Scientist: The target is a tail fiber assembly protein from Morganellaceae: MKYFKNNLHEVFAYESDGSQDAFIEDNLIEITEKEALKITNPQLSKTQLIGIADSQKAHFLIEASDKMAPYQDAVDLGIATDKELAQLNAWKQYRVDLNRIDIATAPDIAWPEKPE

The starting design is a 94-residue minibinder: SKAYKYPNFLVNKLLSLASLLGYVDEEAAKIVMKYLKEIVKAYPKDIEEGHKVADEALDEIIKRLKDKGLEVYAEKAELIKENHKNFVERVESQ

Predicted complex (target, then binder):
Amino acid sequence: MKYFKNNLHEVFAYESDGSQDAFIEDNLIEITEKEALKITNPQLSKTQLIGIADSQKAHFLIEASDKMAPYQDAVDLGIATDKELAQLNAWKQYRVDLNRIDIATAPDIAWPEKPE
Amino acid sequence: SKAYKYPNFLVNKLLSLASLLGYVDEEAAKIVMKYLKEIVKAYPKDIEEGHKVADEALDEIIKRLKDKGLEVYAEKAELIKENHKNFVERVESQ
Repeated sequence: MKYFKNNLHEVFAYESDGSQDAFIEDNLIEITEKEALKITNPQLSKTQLIGIADSQKAHFLIEASDKMAPYQDAVDLGIATDKELAQLNAWKQYRVDLNRIDIATAPDIAWPEKPE
Repeated sequence: SKAYKYPNFLVNKLLSLASLLGYVDEEAAKIVMKYLKEIVKAYPKDIEEGHKVADEALDEIIKRLKDKGLEVYAEKAELIKENHKNFVERVESQ
């Protein structure tokens, strides 16, 4: 896609193949995708970045618990394979690493790599 | 006017959503950008086809975000869909 802006900081998007060029108003200024994303997502405050990181941490913790549940069931039943036990331990380590993340360092967070 | 025929708020809101998802899940951000491209392809030439494509794309965005467990962002997409529905109703009532 190619992107444009007007003098009111509104972003417009069109196909880059020229098929829509007749619809592009003459007063629009062409911008990059990077600039379009910056205009539509104005500079986030530190508080907003921490809030995003907090939501992401919560999401990753829930995902890890959901991934662990069937492996934990296999362990609890005494039928876990060596692979299933290794997966459970990898997700447990991932959850430990997540809980140690300091979201106050947002946006400079090194998220732990998911198992698998 | 052209503003009523092309709902530029979809472009701006979906770019904003994709930018936020870029901090969280790069694959989810790419999904939103893919469907934004589908909306852009449809809207300028045929407003009624644009309404259909946008509604379907927003439903798919919501579904895909929920499937990834990104409920907070799926709720943002649901608000975008509601705003688009209100836009369509306003345009059709004129």

Where do they meet?

Colleague: The binder's first helix lies against a target strand carrying Val11, Phe12 and Ala13, and against the target's Leu37, Thr40 and Asn41. Its second helix covers target Met1 and reaches Gln20 and Phe23. All the structures and binding effects here are computed, and only experiments could confirm them.

Scientist: What is the expected affinity change for L15V, in the first helix?

Colleague: A large decrease. The binder's Leu15 nestles among target Tyr3, Val11, Leu37 and Thr40, a mostly nonpolar patch. With valine, no reliable binding pose emerges. It is hydrophobic too, but probably too short to fill the space.

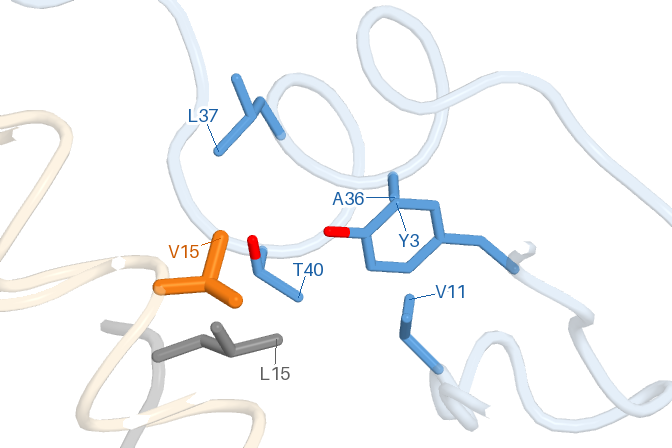
L15V, with the old side chain in gray, the new one in orange, and target Tyr3, Val11, Leu37 and Thr40 in blue. Here and below, any dashes link polar atoms that lie close in one sampled model; the text goes by what most predictions agree on, which may be fewer bonds.

Scientist: Tell me whether L15P leaves predicted binding better or worse than the template, meaning our best design so far.

Colleague: Far worse, and the binder cannot be placed with confidence. Proline lacks both leucine's reach and a backbone amide hydrogen, so it may distort the helix while vacating the patch.

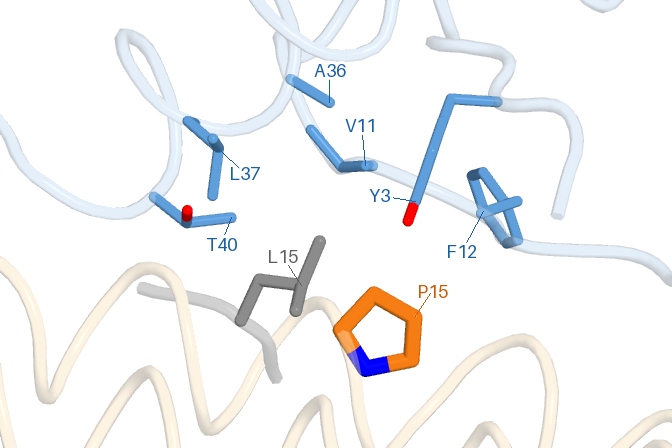
L15P beside target Tyr3, Val11, Leu37 and Thr40.

Scientist: True or false: P44Q, in the second helix, changes modelled binding very little.

Colleague: True, so the template stays. The binder's Pro44 rests on target Gln20 and Phe23. Glutamine keeps Gln20, trades Phe23 for Glu15, and hydrogen-bonds to the target's Ser19. Meanwhile, the binder's own Ser19 loses its hydrogen bond to target Asn41. The gains and losses may cancel.

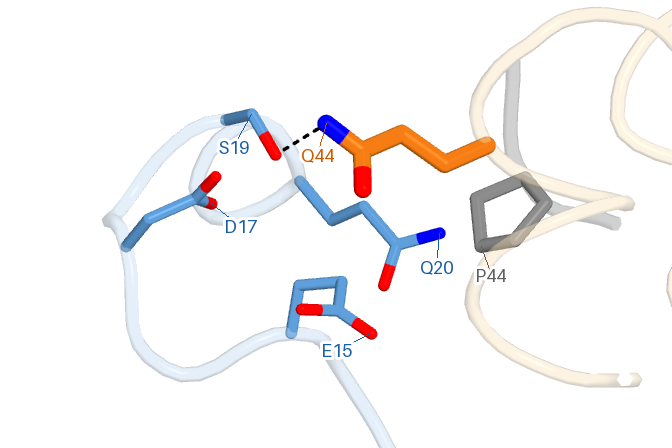
P44Q with target Glu15, Ser19 and Gln20, the old binder overlaid on the new pose.

Scientist: How is affinity expected to change with L36R, also in the second helix?

Colleague: It falls sharply. The binder's Leu36 lies against target Met1, pairing two nonpolar side chains. Arginine leaves the pose uncertain, plausibly because its charge is costly to bury there.

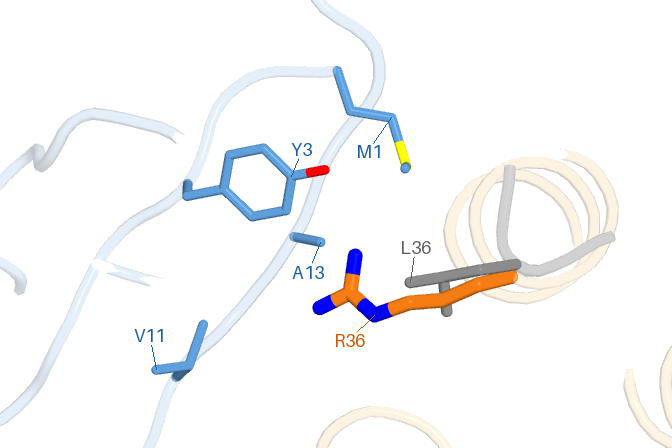
L36R overlaid on the earlier pose, near target Met1, Tyr3, Val11 and Ala13.

Scientist: Is L15F predicted to bind better or worse than the template?

Colleague: Worse, though less severely than valine or proline. No dependable pose replaces leucine's fit against target Tyr3 and its neighbors. Phenylalanine offers nonpolar surface, but its broad, rigid ring may be the wrong shape.

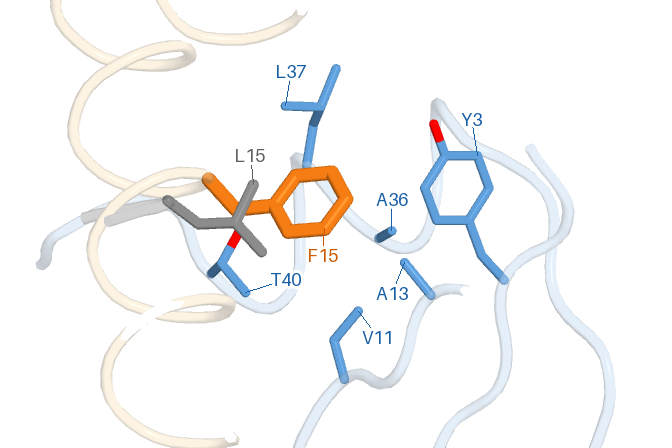
L15F among target Tyr3, Val11, Ala13, Leu37 and Thr40.

Scientist: True or false: L15A makes little difference to computed binding.

Colleague: False; it deteriorates greatly, and the binder's placement becomes doubtful. Alanine suits helices, which suggests that the loss comes from its methyl group failing to reach the surface leucine covers.

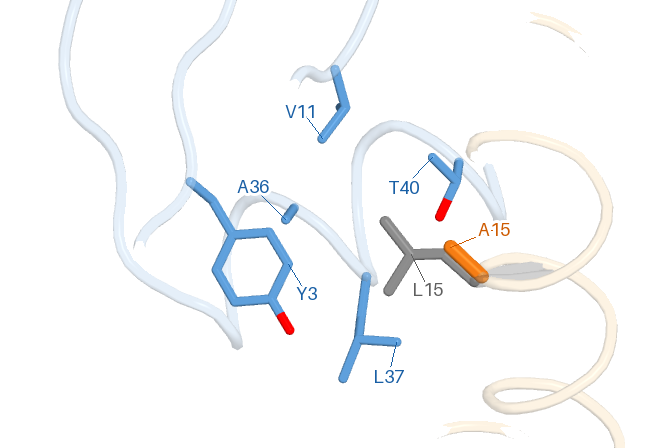
L15A overlaid on the earlier pose, with target Tyr3, Val11, Leu37 and Thr40.

Scientist: What affinity change is expected from L15R?

Colleague: A large decrease, with no trustworthy pose. Arginine has ample length, but it would bring a charged group that prefers water into leucine's nonpolar surroundings.

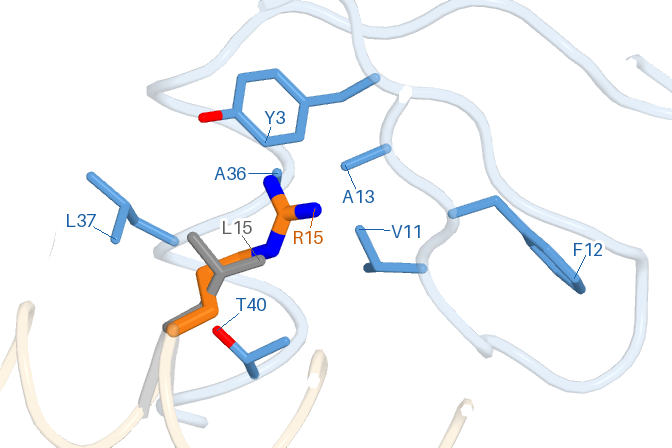
L15R overlaid on the earlier pose, beside target Tyr3, Val11, Phe12 and Leu37.

Scientist: Does L15H leave modelled binding better or worse?

Colleague: Worse, in the same range as phenylalanine, and again the pose is unresolved. A ring may replace some of leucine's bulk, but histidine is flat and polar where leucine is branched and oily.

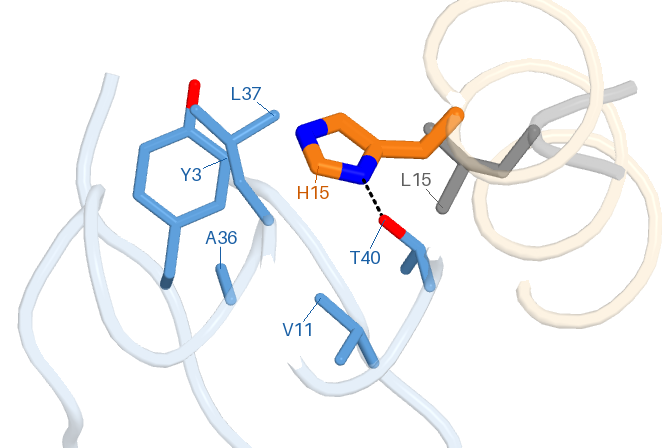
L15H with target Tyr3, Val11, Ala36, Leu37 and Thr40.

Scientist: True or false: L15E hardly alters predicted binding.

Colleague: False; it weakens greatly, and no convincing complex appears. Glutamate would presumably have to shed water to occupy leucine's place, where none of the contacted side chains offers a positive charge.

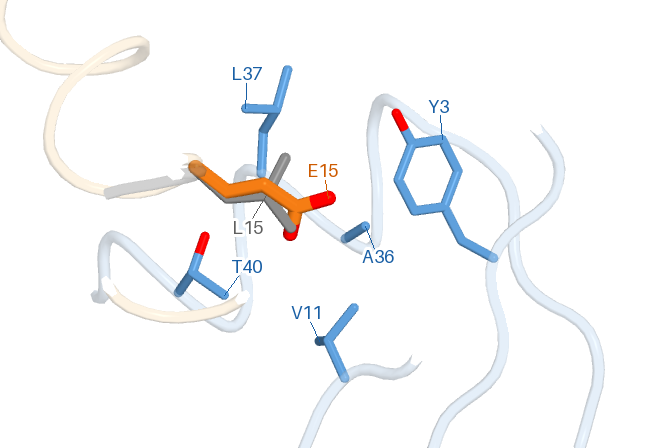
L15E overlaid on the earlier pose, near target Tyr3, Val11, Leu37 and Thr40.

Scientist: What is the expected affinity change for A29K, in the second helix?

Colleague: A large increase, and this becomes the template. The binder's Ala29 has no consistent target contact, while lysine just grazes target Leu37. The hydrogen bond from binder Ser19 to target Asn41 disappears. Lysine's hydrocarbon stem may extend the nonpolar interface, but so light a touch doesn't explain the size of the gain.

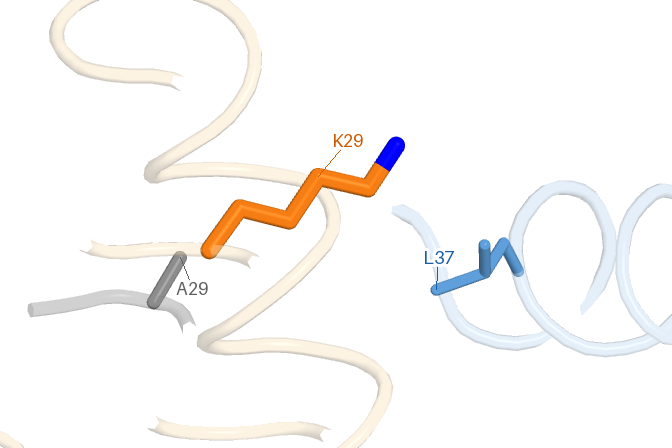
A29K beside target Leu37.

Scientist: Against that new template, is S19Y in the first helix predicted to bind better or worse?

Colleague: Far worse. The binder's Ser19 sits against target Asn41, and tyrosine adds contacts with target Leu37 and Lys38. However, binder Ser16 switches its hydrogen bond from the target's Thr40 backbone to Asn41, and binder Tyr23 loses its bond to Asn41. The ring seems to gain surface by disturbing its neighbors.

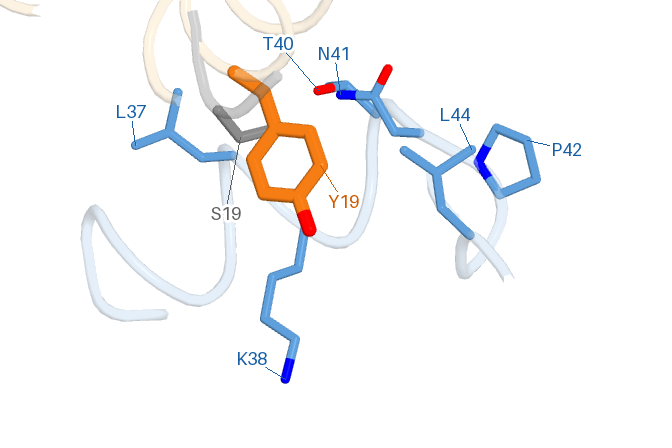
S19Y with target Leu37, Lys38, Thr40 and Asn41.

Scientist: True or false: V40K, in the second helix, changes computed binding very little.

Colleague: False; it drops steeply. The binder's Val40 fits against target Met1, Ala13 and Tyr14, while its backbone hydrogen-bonds to target Gln20. Lysine yields no reliable pose, probably being too long and too charged for that niche.

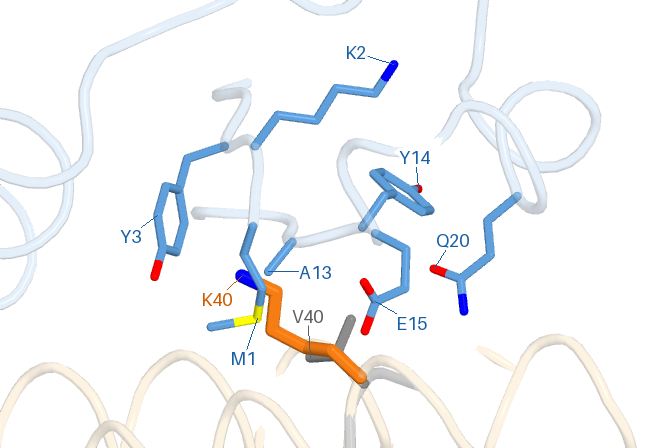
V40K overlaid on the earlier pose, among target Met1, Ala13, Tyr14 and Gln20.

Scientist: What should L20Y, in the first helix, do to predicted affinity?

Colleague: Lower it greatly. The binder's Leu20 touches target Pro42, and tyrosine reaches Leu44 as well. Further along, binder Tyr6 gains contacts with target Phe12 and Tyr14, and binder Asn8 shifts its hydrogen bond from the target's Val11 backbone to Glu10. But binder Val11 loses target Ala13, and binder Leu15 loses target Tyr3. The larger ring may lever the helix off its central patch.

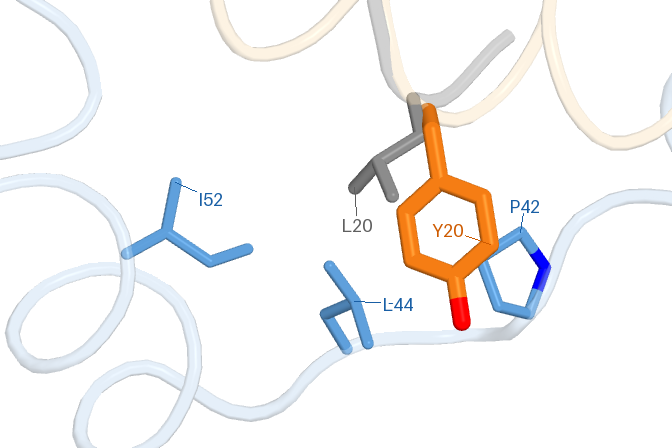
L20Y near target Pro42, Leu44 and Ile52.

Scientist: Tell me whether V72I, in the fourth helix, leaves modelled binding better or worse.

Colleague: Neither; it looks about equal, so valine stays. Both side chains only brush target Ser55, and the extra carbon apparently finds nothing useful to cover.

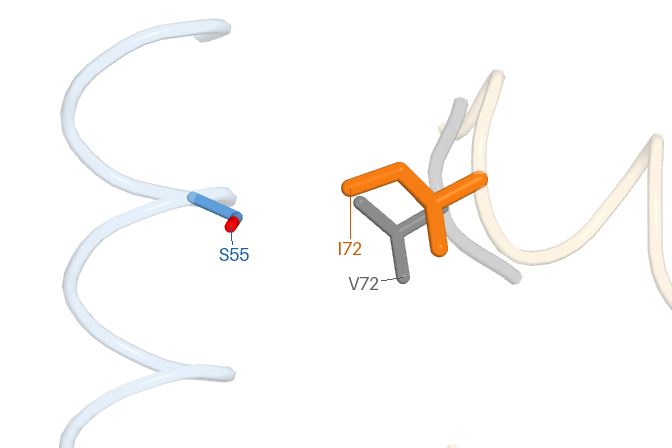
V72I beside target Ser55.

Scientist: True or false: S16L, in the first helix, has little effect on predicted binding.

Colleague: False; it deteriorates badly. The binder's Ser16 sits against target Thr40 and hydrogen-bonds to its backbone. Leucine merely skims Thr40 and Pro42, though binder Tyr23 picks up target Leu44. The likely cost is replacing a small hydrogen-bonding side chain with one that cannot make that bond.

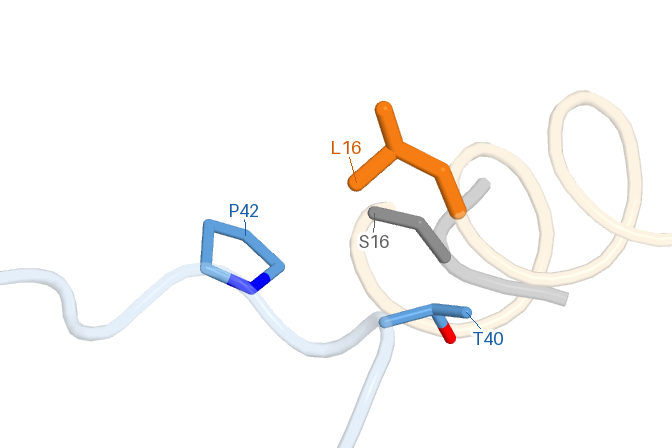
S16L with target Thr40 and Pro42.

Scientist: What is the expected affinity change for P44D?

Colleague: A large decrease. Like glutamine, aspartate keeps target Gln20, leaves Phe23 and hydrogen-bonds to target Ser19, so that exchange alone is an unlikely cause. Here binder Asn8 also loses its bond to the target's Val11 backbone, and the binder's Lys41 backbone loses its bond to target Gln20. Aspartate's charge or shorter reach may matter, although the two rounds use different templates.

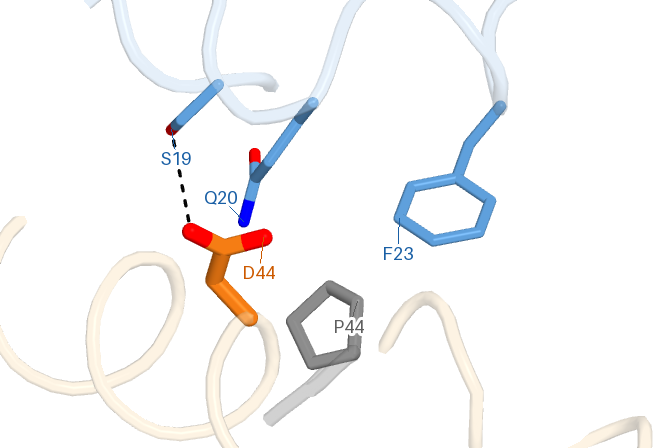
P44D with target Ser19, Gln20 and Phe23, the old binder overlaid on the new pose.

Scientist: Does K45E, in the second helix, leave computed binding better or worse?

Colleague: Better, and it joins A29K in the template. The binder's Lys45 makes no lasting target contact, whereas glutamate leans on target Phe23. That contact or the charge reversal could help, and this round cannot separate them.

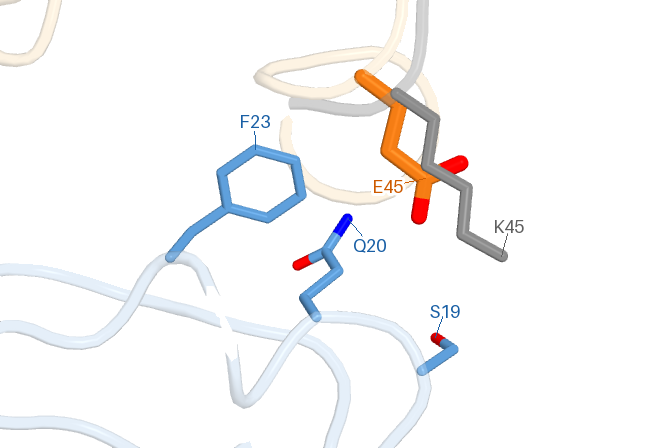
K45E near target Ser19, Gln20 and Phe23.

Scientist: True or false: P7V, in the first helix, changes predicted binding very little.

Colleague: False; it improves, and the substitution is carried forward. Neither residue holds a contact with the target. Elsewhere, binder Ser19 gains target Leu37 and binder Leu20 gains target Leu44. Binder Asn8 loses its bond to the target's Val11 backbone, while binder Asn12 and Glu45 part from target Thr40 and Phe23, respectively. Removing proline may let the helix settle differently, but the contacts give no clear explanation.

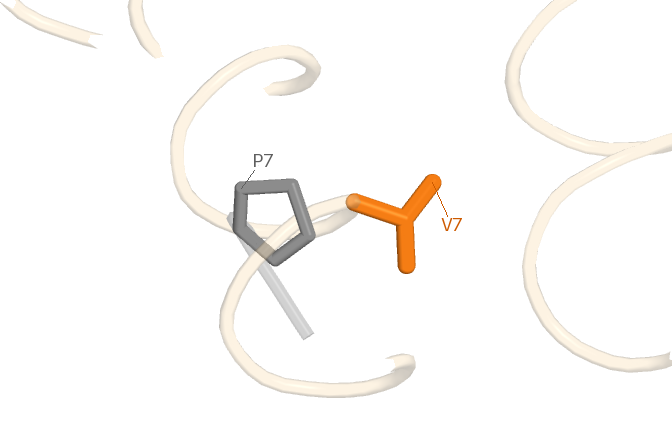
P7V, with no target residue close enough to be drawn.

Scientist: What affinity change is expected for S19N?

Colleague: A large decrease. Asparagine keeps serine's contacts with target Leu37 and Asn41, adds Pro42, and hydrogen-bonds to the target's Thr40 and to the backbones of Leu37 and Thr40. Binder Ser16, though, no longer rests against Thr40. The contacts alone don't account for the drop, but tyrosine also disturbs Ser16, suggesting that larger residues crowd this spot.

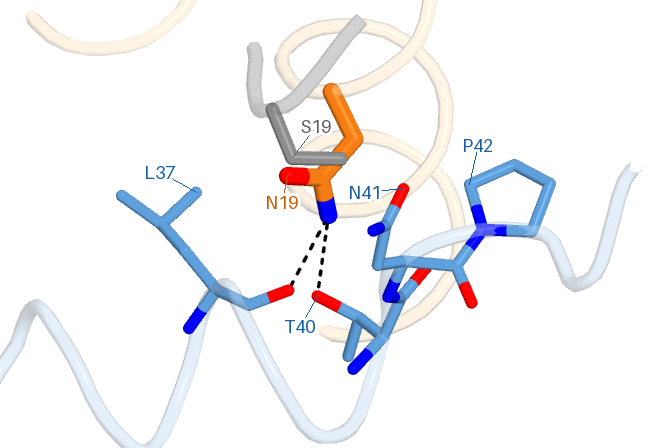
S19N among target Leu37, Thr40, Asn41 and Pro42.

Scientist: Which design comes out best overall?

Colleague: The one carrying P7V, A29K and K45E. It is predicted to bind far better than the start, with a confidently modelled interface: SKAYKYVNFLVNKLLSLASLLGYVDEEAKKIVMKYLKEIVKAYPEDIEEGHKVADEALDEIIKRLKDKGLEVYAEKAELIKENHKNFVERVESQ

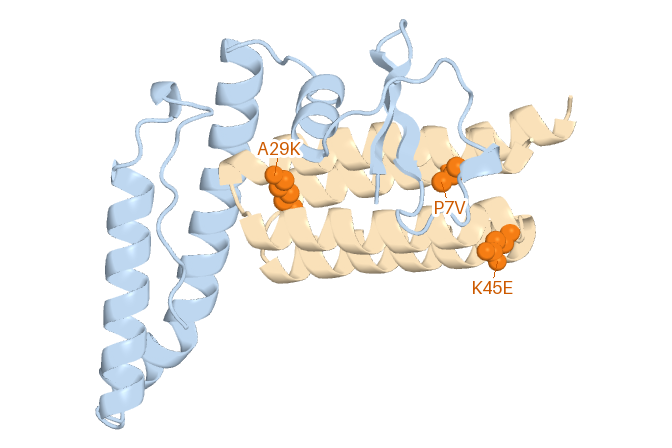
The final complex, with the target pale blue, the binder pale orange, and the side chains changed by P7V, A29K and K45E as orange spheres.

Scientist: So what does this target want from a binder?

Colleague: The predictions favor a closely fitted nonpolar center: binder Leu15 on target Tyr3, Val11, Leu37 and Thr40, binder Leu36 on target Met1, and binder Val40 on target Met1, Ala13 and Tyr14. Leucine beats every alternative tried at position 15, and charged replacements fare very poorly at all three.

Along the target's Thr40 to Leu44 stretch, they favor small serines at binder positions 16 and 19, with Ser16 bonding to the target backbone, and leucine over tyrosine at 20. Binder residues 68 to 73 also meet the target around Gln56, though only position 72 is probed, with little effect.

The predicted gains come from positions that initially lack stable contacts, with lysine at 29, glutamate at 45 and valine at 7, for reasons that remain uncertain. Binder position 44 tolerates glutamine, but the predictions argue against aspartate there, and against extra bulk at 16, 19 or 20, even when it brings new contacts.